User: The target is a bacterial putative isochorismatase hydrolase.

Target sequence: MDAVLVVDMQQGLFRGGKRHDPEGVTERINLLIDAARRAGRPVLFIQHDGLPGESVEVDTPGWDLLRTLHRLPEDPVIRKTACDAFINTTLEATLAEAGIRSLCICGCCTDFCVDTTVRSAAGRGLGVFVPEDGHTTAHKVYLAAPAIITHHNFVWSELIVPGPGVVVEPAAVLAAKIDASPLA

Starting binder: HDFNSPASKRYRRRKRAIHKGFDEAYDATVDALEAKLGRKLTEEEELAVQQVVAPPFQRMLDEAEEAYRQ

Predicted complex (target, then binder):
């Protein structure tokens, strides 16, 4: 895992709607951030630019990244307007310039921006790691959030791509792997 | 107009509004129960709330689809 990518952990996604286990997910994301920091590996944040009236509308309190995240001022923040964090962003160039070939991808929401970004990264030949308990979503009318999370974890682990593919494991296991593989 | 006819746009807006209504009803129900109980709901209790709140919204989704298909 060359870097940790934290997707859309923004105040508007957590203030106005119930996400499954939001405090626990945030703690596990911070576990991964802290492990990357100790190992000398970069942490990148994705921030979604919402349209007027959306919960993450640009330049509103809802747009801000969660203050509980262990983010440092020097951590890159990449803004996006699509579910895919690569489309029309600097993410691909940023990864290439830093020699990053694998990502630990976590955040909100399981079935939208996280899913889209995981598939996009894997399809680009990057190694992808997903903490099975490091992403969340809301219940849908027809499918509860725990089932959505479990289903996506399964599908990602079975994803057929030409590169290294997607590995799905508990955040604690991934954090231990990051700690065991420090840069230099 | 491409694949985004006025009828298609109205149908998608109606579905979004129904999903938003479900989110609001679910959130309000959980908030009320947690306030009464003095604790957070368990996962099993959250699932039970989802199962109780969802059916009227599923009926609205079915009705919206039926109207659009005509």
């Amino acid at each position: 895992m060359d870097a940790v990518l934290v997707v859309d952990m923004q105040q508007g996604l957590f203030r106005g709607g119930k996400r499954h286990d939001p405090e626990g997910v945030t703690e596990r994301i911070n576990l991964l951030i802290d492990a990357a920091r100790r190992a000398g590996r970069p942490v990148l944040f994705i921030q979604h630019d919402g349209l007027p009236g959306e919960s993450v509308e640009v330049d509103t309190p809802g747009w801000d990244l969660l203050r509980t995240l262990h983010r440092l001022p020097e951590d890159p923040v990449i803004r996006k307007t699509a579910c895919d964090a690569f489309i029309n962003t600097t993410l691909e160039a940023t990864l290439a310039e830093a020699g990053i070939r694998s990502l630990c991808i976590c955040g909100c929401c399981t079935d939208f921006c996280v899913d889209t970004t995981v598939r996009s990264a894997a399809g680009r030949g990057l190694g992808v790691f997903v903490p099975e308990d490091g992403h969340t979503t809301a219940h849908k009318v027809y499918l509860a959030a725990p089932a959505i999370i479990t289903h996506h974890n399964f599908v990602w682990s079975e994803l057929i791509v030409p590169g290294p593919g997607v590995v799905v494991e508990p955040a604690a296991v991934l954090a231990a792997k990051i700690d065991a593989s420090p840069l230099a | 107009h491409d694949f985004n006819s006025p009828a298609s746009k109205r149908y998608r807006r109606r579905k979004r509004a129904i999903h938003k209504g479900f989110d609001e009803a679910y959130d309000a129900t959980v908030d009320a129960l947690e306030a009464k109980l003095g604790r957070k709901l368990t996962e099993e209790e959250e699932l039970a709330v989802q199962q109780v709140v969802a059916p009227p919204f599923q009926r609205m989704l079915d009705e919206a689809e039926e109207a659009y298909r005509q």

Reply: Every structure and outcome here is a computed prediction, with no lab measurement behind it.

User: For the first trial, I'm thinking about histidine 19 to glutamine in the binder. Worth it?

Reply: Probably, yes. A gain in binding is predicted. His19 rests against target Tyr142, whereas Gln19 hydrogen-bonds to the target backbone at His139 and Val141 and touches Lys140. An amide can both donate and accept hydrogen bonds, which likely suits this loop's exposed backbone. The variant becomes the parent sequence, the base for further mutations.

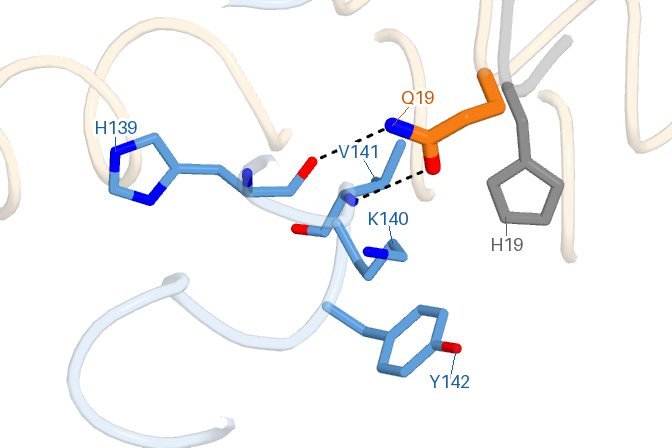
Histidine 19 to glutamine, with the old side chain gray, the new one orange and target His139 through Tyr142 blue. In every panel, a dashed line is a polar contact in that particular model; a bond that most other predictions lack is treated as absent in the text.

User: With glycine 21 to alanine, glutamine 50 to tryptophan and alanine 54 to arginine, is the binder stronger or weaker than the parent sequence?

Reply: Stronger, by prediction. Trp50 keeps glutamine's contacts with target His139, Lys140 and Ala144 and adds Leu143. It gives up a hydrogen bond to the target's Val141 backbone, but Arg54 makes one where alanine only touched that residue. Binder Ala21 has no steady target contact, and Glu46 loses a bond to target His20. No mutation can be credited alone, and all three carry forward.

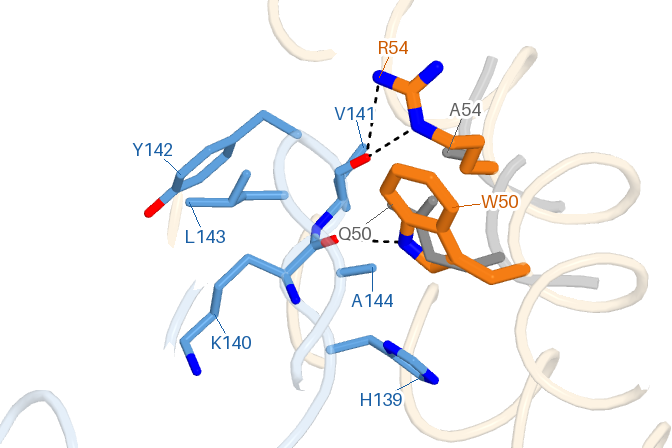
Glutamine 50 to tryptophan and alanine 54 to arginine, beside target His139 through Ala144.

User: Is binding preserved with tyrosine 26 to histidine?

Reply: No, it's predicted to be reduced. His26 still touches target His139 but lacks tyrosine's hydrogen bond to it, perhaps because it is shorter. Binder Glu46 picks up a bond to that histidine, while contacts with target Gly17 and Pro146 are lost. Tyr26 stays.

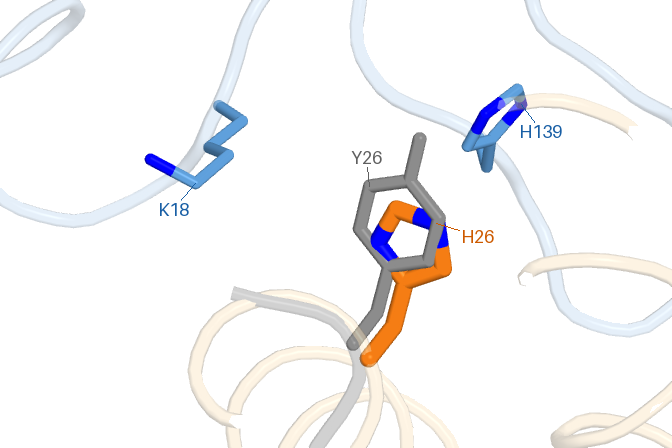
Tyrosine 26 to histidine, with target Lys18 and His139.

User: Do phenylalanine 22 to methionine and tryptophan 50 to lysine make the association less stable?

Reply: Yes, it is predicted to be far less stable. In the parent sequence, Phe22 lies against target His139 and Val141, and Trp50 covers target His139, Leu143 and Ala144. Replacing both rings with flexible chains may remove that support, but the variant cannot be placed reliably on the target, so its contacts are unknown. Neither mutation is kept.

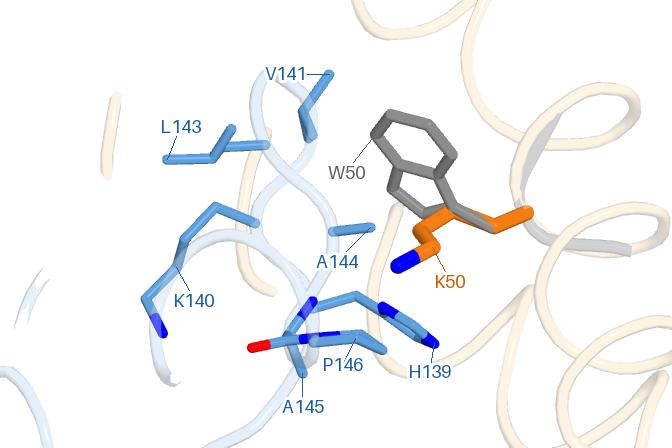
Tryptophan 50 to lysine, overlaid on the parent's pose, with target His139 through Val141 and Leu143 through Pro146.

User: Do glutamine 19 to leucine, phenylalanine 57 to isoleucine and glutamine 58 to histidine leave binding intact?

Reply: No, predicted binding is severely impaired. All three new side chains touch target Val141, and His58 also reaches target Tyr142. However, leucine cannot make Gln19's hydrogen bonds, and binder Phe22 shifts from target His139 to Lys140. The lost bonds are a plausible cause, though not an isolated one. The parent sequence stands.

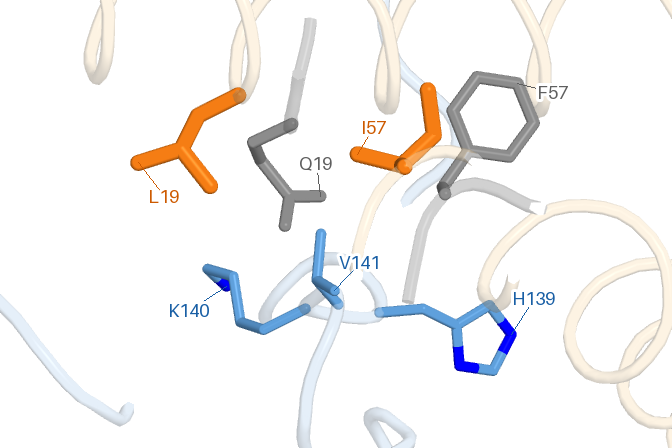
Glutamine 19 to leucine and phenylalanine 57 to isoleucine, with target His139, Lys140 and Val141.

User: How would binding shift with phenylalanine 57 to serine?

Reply: It is predicted not to shift. Serine still touches target Val141, and only binder Glu43's contact with target Pro146 disappears. The large ring seems dispensable here, but with no gain, Phe57 stays.

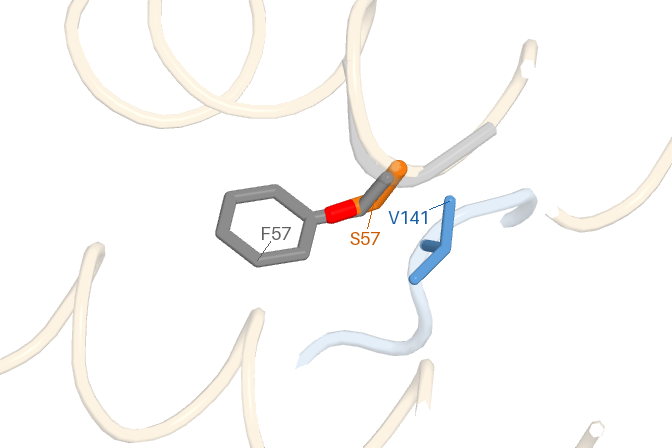
Phenylalanine 57 to serine, beside target Val141.

User: I'm thinking about phenylalanine 22 to isoleucine. Worth it?

Reply: Probably not; binding is predicted to fall sharply. No dependable bound arrangement emerges, so there are no new contacts to compare. Isoleucine is hydrophobic too, which suggests that the fit against target His139 and Val141 depends on phenylalanine's flat shape and reach. Phe22 stays.

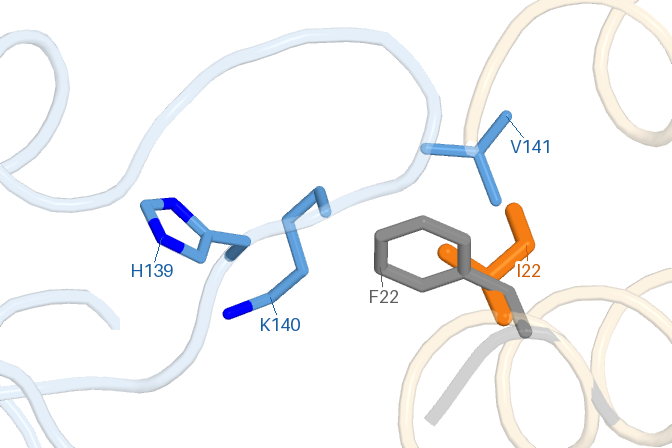
Phenylalanine 22 to isoleucine, overlaid on the parent's pose, with target His139, Lys140 and Val141.

User: Does phenylalanine 57 to methionine give a stronger binder than the parent sequence, or a weaker one?

Reply: Neither; it is predicted to bind equivalently. As with serine, contact with target Val141 survives and binder Glu43 leaves target Pro146. This spot on the binder's second helix appears to tolerate quite different side chains. The parent sequence is unchanged.

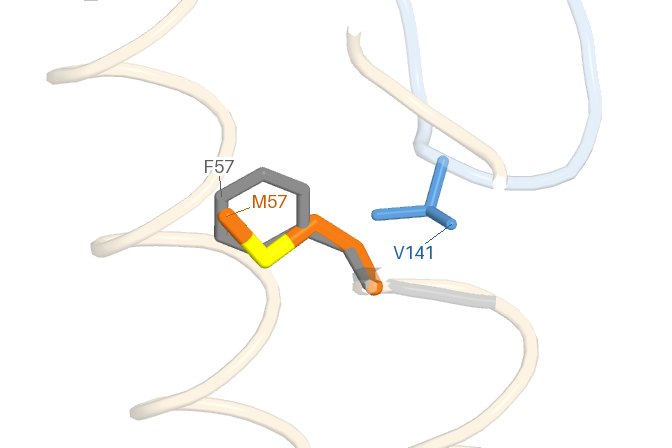
Phenylalanine 57 to methionine, beside target Val141.

User: Is binding preserved with arginine 54 to tyrosine?

Reply: No, it's predicted to be greatly reduced. Tyrosine leans against target Val141 but loses arginine's hydrogen bond to that residue's backbone. No other contact changes, so arginine's long reach and hydrogen-donating tip probably matter more than bulk. Arg54 stays.

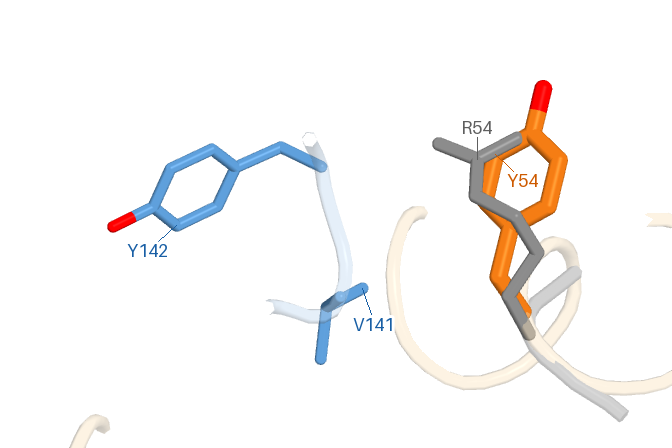
Arginine 54 to tyrosine, with target Val141 and Tyr142.

User: Do glutamine 19 to arginine, aspartate 27 to alanine and aspartate 31 to glutamine make the association less stable?

Reply: Yes, the modelled association is less stable. Arg19 has no lasting target contact in place of glutamine's hydrogen bonds. Ala27 and Gln31 only graze the target, giving up Asp27's bonds to the target backbone at Gly17 and Lys18 and Asp31's salt bridge to that lysine. Binder Asp23 pairs with the lysine instead, apparently without making up the difference. Any of these losses could contribute, and the mutations are dropped.

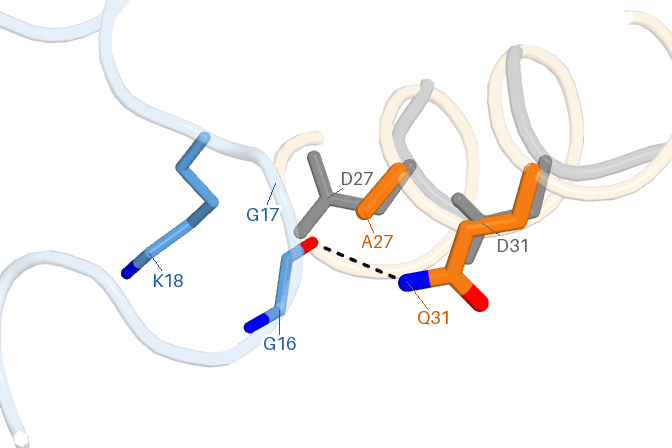
Aspartate 27 to alanine and aspartate 31 to glutamine, with target Gly16, Gly17 and Lys18.

User: Does aspartate 27 to tyrosine leave binding intact?

Reply: No, it impairs predicted binding. Tyr27 keeps the hydrogen bonds to the target backbone at Gly17 and Lys18, but that lysine loses its contact with binder Val30 and its salt bridge with binder Asp31. A bulky, neutral ring may disturb how the lysine sits along the binder's first helix. Asp27 stays.

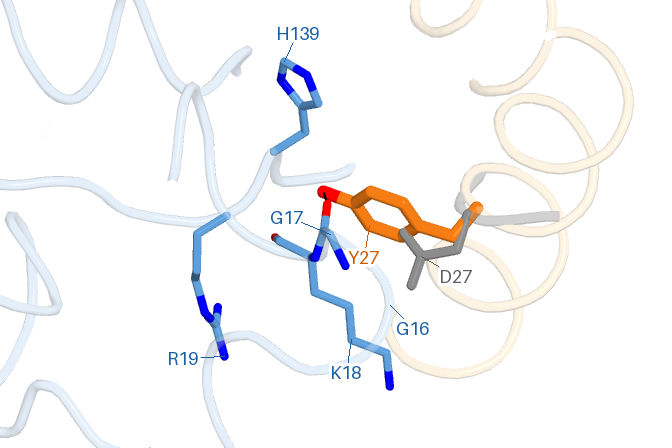
Aspartate 27 to tyrosine, with target Gly16 through Arg19 and His139.

User: How would binding shift with alanine 32 to glutamate and methionine 60 to glutamine?

Reply: It is predicted to strengthen. Neither position contacts the target steadily, before or after, and binder Glu43 merely loses target Pro146, so the contacts don't explain the gain. Both mutations make the binder more polar, and both join the parent sequence.

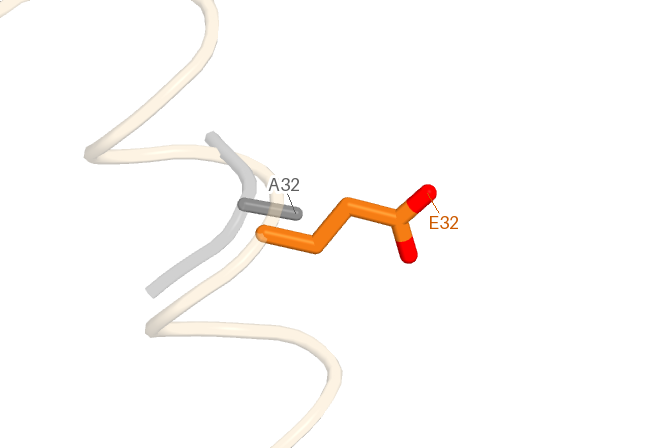
Alanine 32 to glutamate, with no target residue near enough to draw.

User: I'm thinking about glutamine 58 to proline. Worth it?

Reply: Probably not; a large drop in binding is predicted. Target Val141 loses its contacts with binder positions 57, 58 and 61 and meets binder Pro55 instead, while Phe57 moves to target Tyr142. Proline lacks the backbone hydrogen that helices rely on, so it may distort the second helix. Gln58 stays.

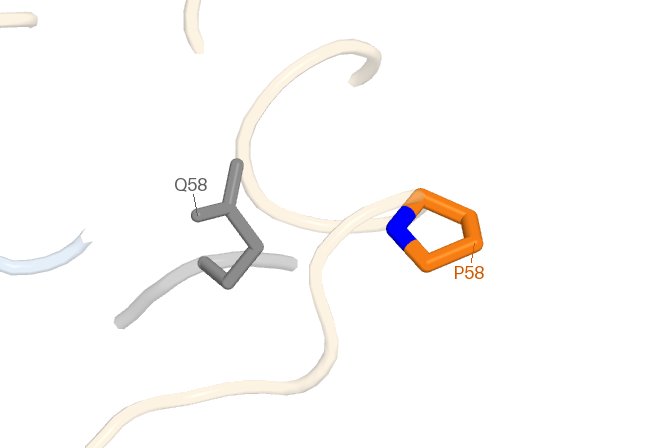
Glutamine 58 to proline, with the old binder overlaid on the new pose and no target residue near enough to draw.

User: Is the lysine 40 to isoleucine variant stronger or weaker than the parent sequence?

Reply: Neither; the predictions have them about level. Lys40, in the binder's loop, forms a salt bridge with target Glu23, while isoleucine finds no steady partner. Binder Glu46 gains hydrogen bonds to target His20 and His139, so either the bridge matters little or these offset its loss. Lys40 stays.

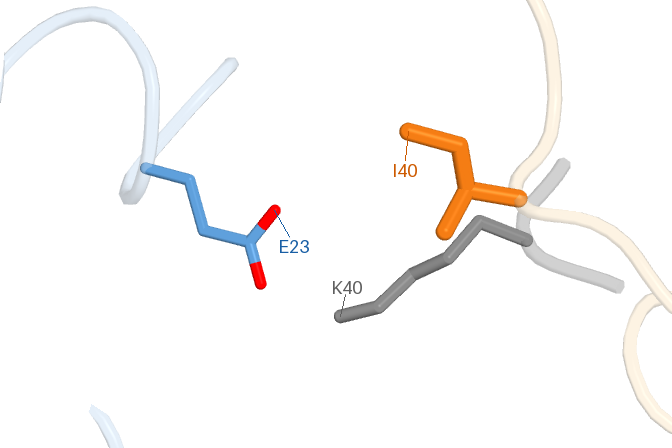
Lysine 40 to isoleucine, with target Glu23.

User: Is binding preserved with aspartate 27 to arginine and arginine 54 to lysine?

Reply: No, it's expected to be reduced. Position 27's hydrogen bonds move along the target backbone from Gly17 and Lys18 to Gly16 and Gly17, and binder Asp23 gains a salt bridge to target Lys18. Lys54 touches target Val141 without arginine's hydrogen bond, suggesting that positive charge alone doesn't secure it. Either mutation could be responsible, and neither is kept.

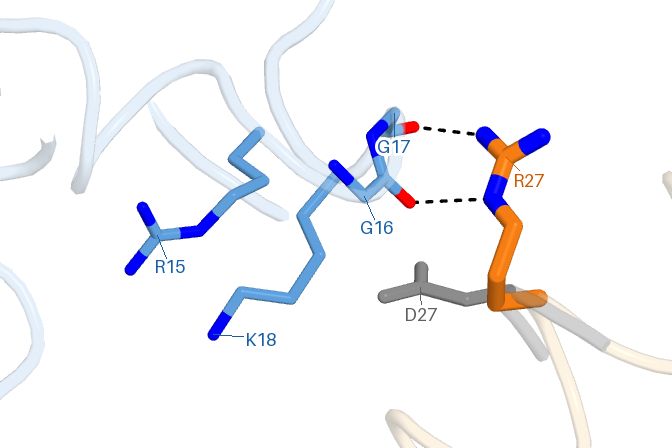
Aspartate 27 to arginine, with target Arg15 through Lys18.

User: Do glutamate 46 to tyrosine, tryptophan 50 to tyrosine and glutamine 58 to leucine make the association less stable?

Reply: Yes, much less stable in the prediction. Position 46 goes from brushing target His139 to resting on Gly17, and Leu58 still meets target Val141. Tyr50 bonds more widely to the target backbone but loses tryptophan's packing against target Leu143.

Meanwhile, binder Gln19 and Tyr26 lose their hydrogen bonds to target His139, binder Leu47 leaves target Pro146, and binder Glu43 bonds to the backbone of target Asp21, bringing two negative charges close. These disruptions seem to outweigh the new bonds, though no single mutation can be blamed. The parent sequence stands.

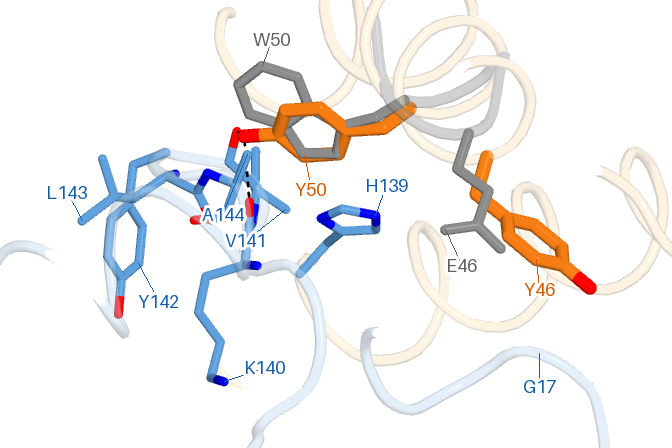
Tryptophan 50 to tyrosine and glutamate 46 to tyrosine, with target Gly17 and His139 through Ala144.

User: Does lysine 9 to arginine leave binding intact?

Reply: Yes, predicted binding is essentially untouched. Neither side chain engages the target steadily from this early part of the first helix, and the charge is conserved. Lys9 stays.

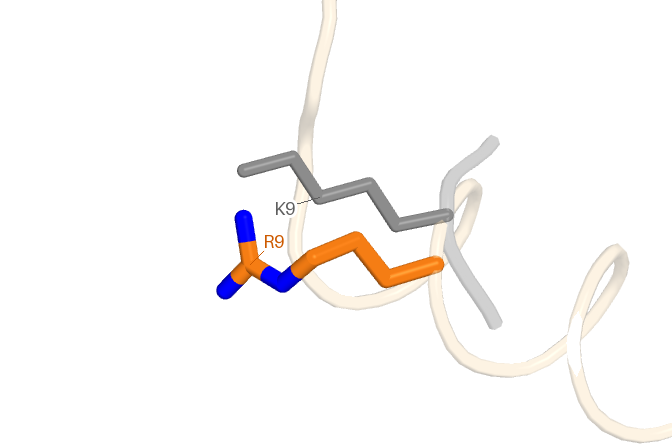
Lysine 9 to arginine, with no target residue near enough to draw.

User: Which design is best overall?

Reply: It is the one combining histidine 19 to glutamine, glycine 21 to alanine, alanine 32 to glutamate, glutamine 50 to tryptophan, alanine 54 to arginine and methionine 60 to glutamine. It is predicted to bind far better than the starting binder, with a confidently modelled interface.

Final binder: HDFNSPASKRYRRRKRAIQKAFDEAYDATVDELEAKLGRKLTEEEELAVWQVVRPPFQRQLDEAEEAYRQ

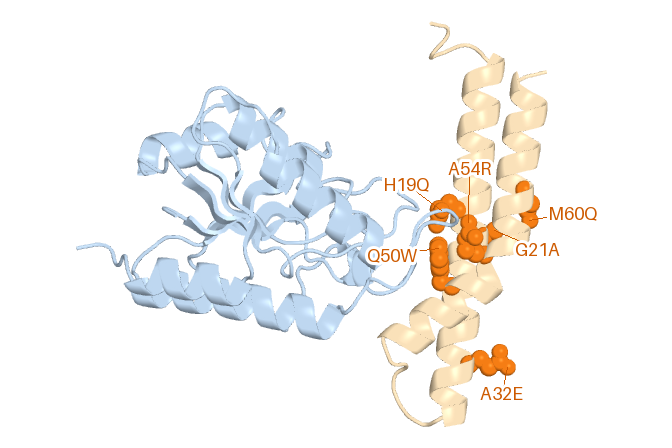
The final complex, with the target pale blue, the binder pale orange and side chains that differ from the start as orange spheres.

User: What does this target want from a binder?

Reply: The predictions favor two helices gripping the target loop from His139 to Ala144 with both hydrogen bonds and aromatic rings. On the binder, that means an amide at 19 and arginine at 54 to reach the loop's backbone, phenylalanine at 22 to lie against it, and tyrosine at 26 to bond to its histidine. Tryptophan at 50 also seems to fit, though it only ever changes alongside other positions. A second patch, target Gly17 and Lys18, favors the small, acidic Asp27 on the binder, with Val30 and Asp31 holding the lysine.

Binder positions 9, 40 and 57 look tolerant, and the polar pair Glu32 and Gln60 is favored without steady target contact. The predictions argue against trading the hydrogen bonds at 19 or 54 for packing alone, removing the ring at 22, putting a bulky residue at 27, or placing proline in the helix at 58.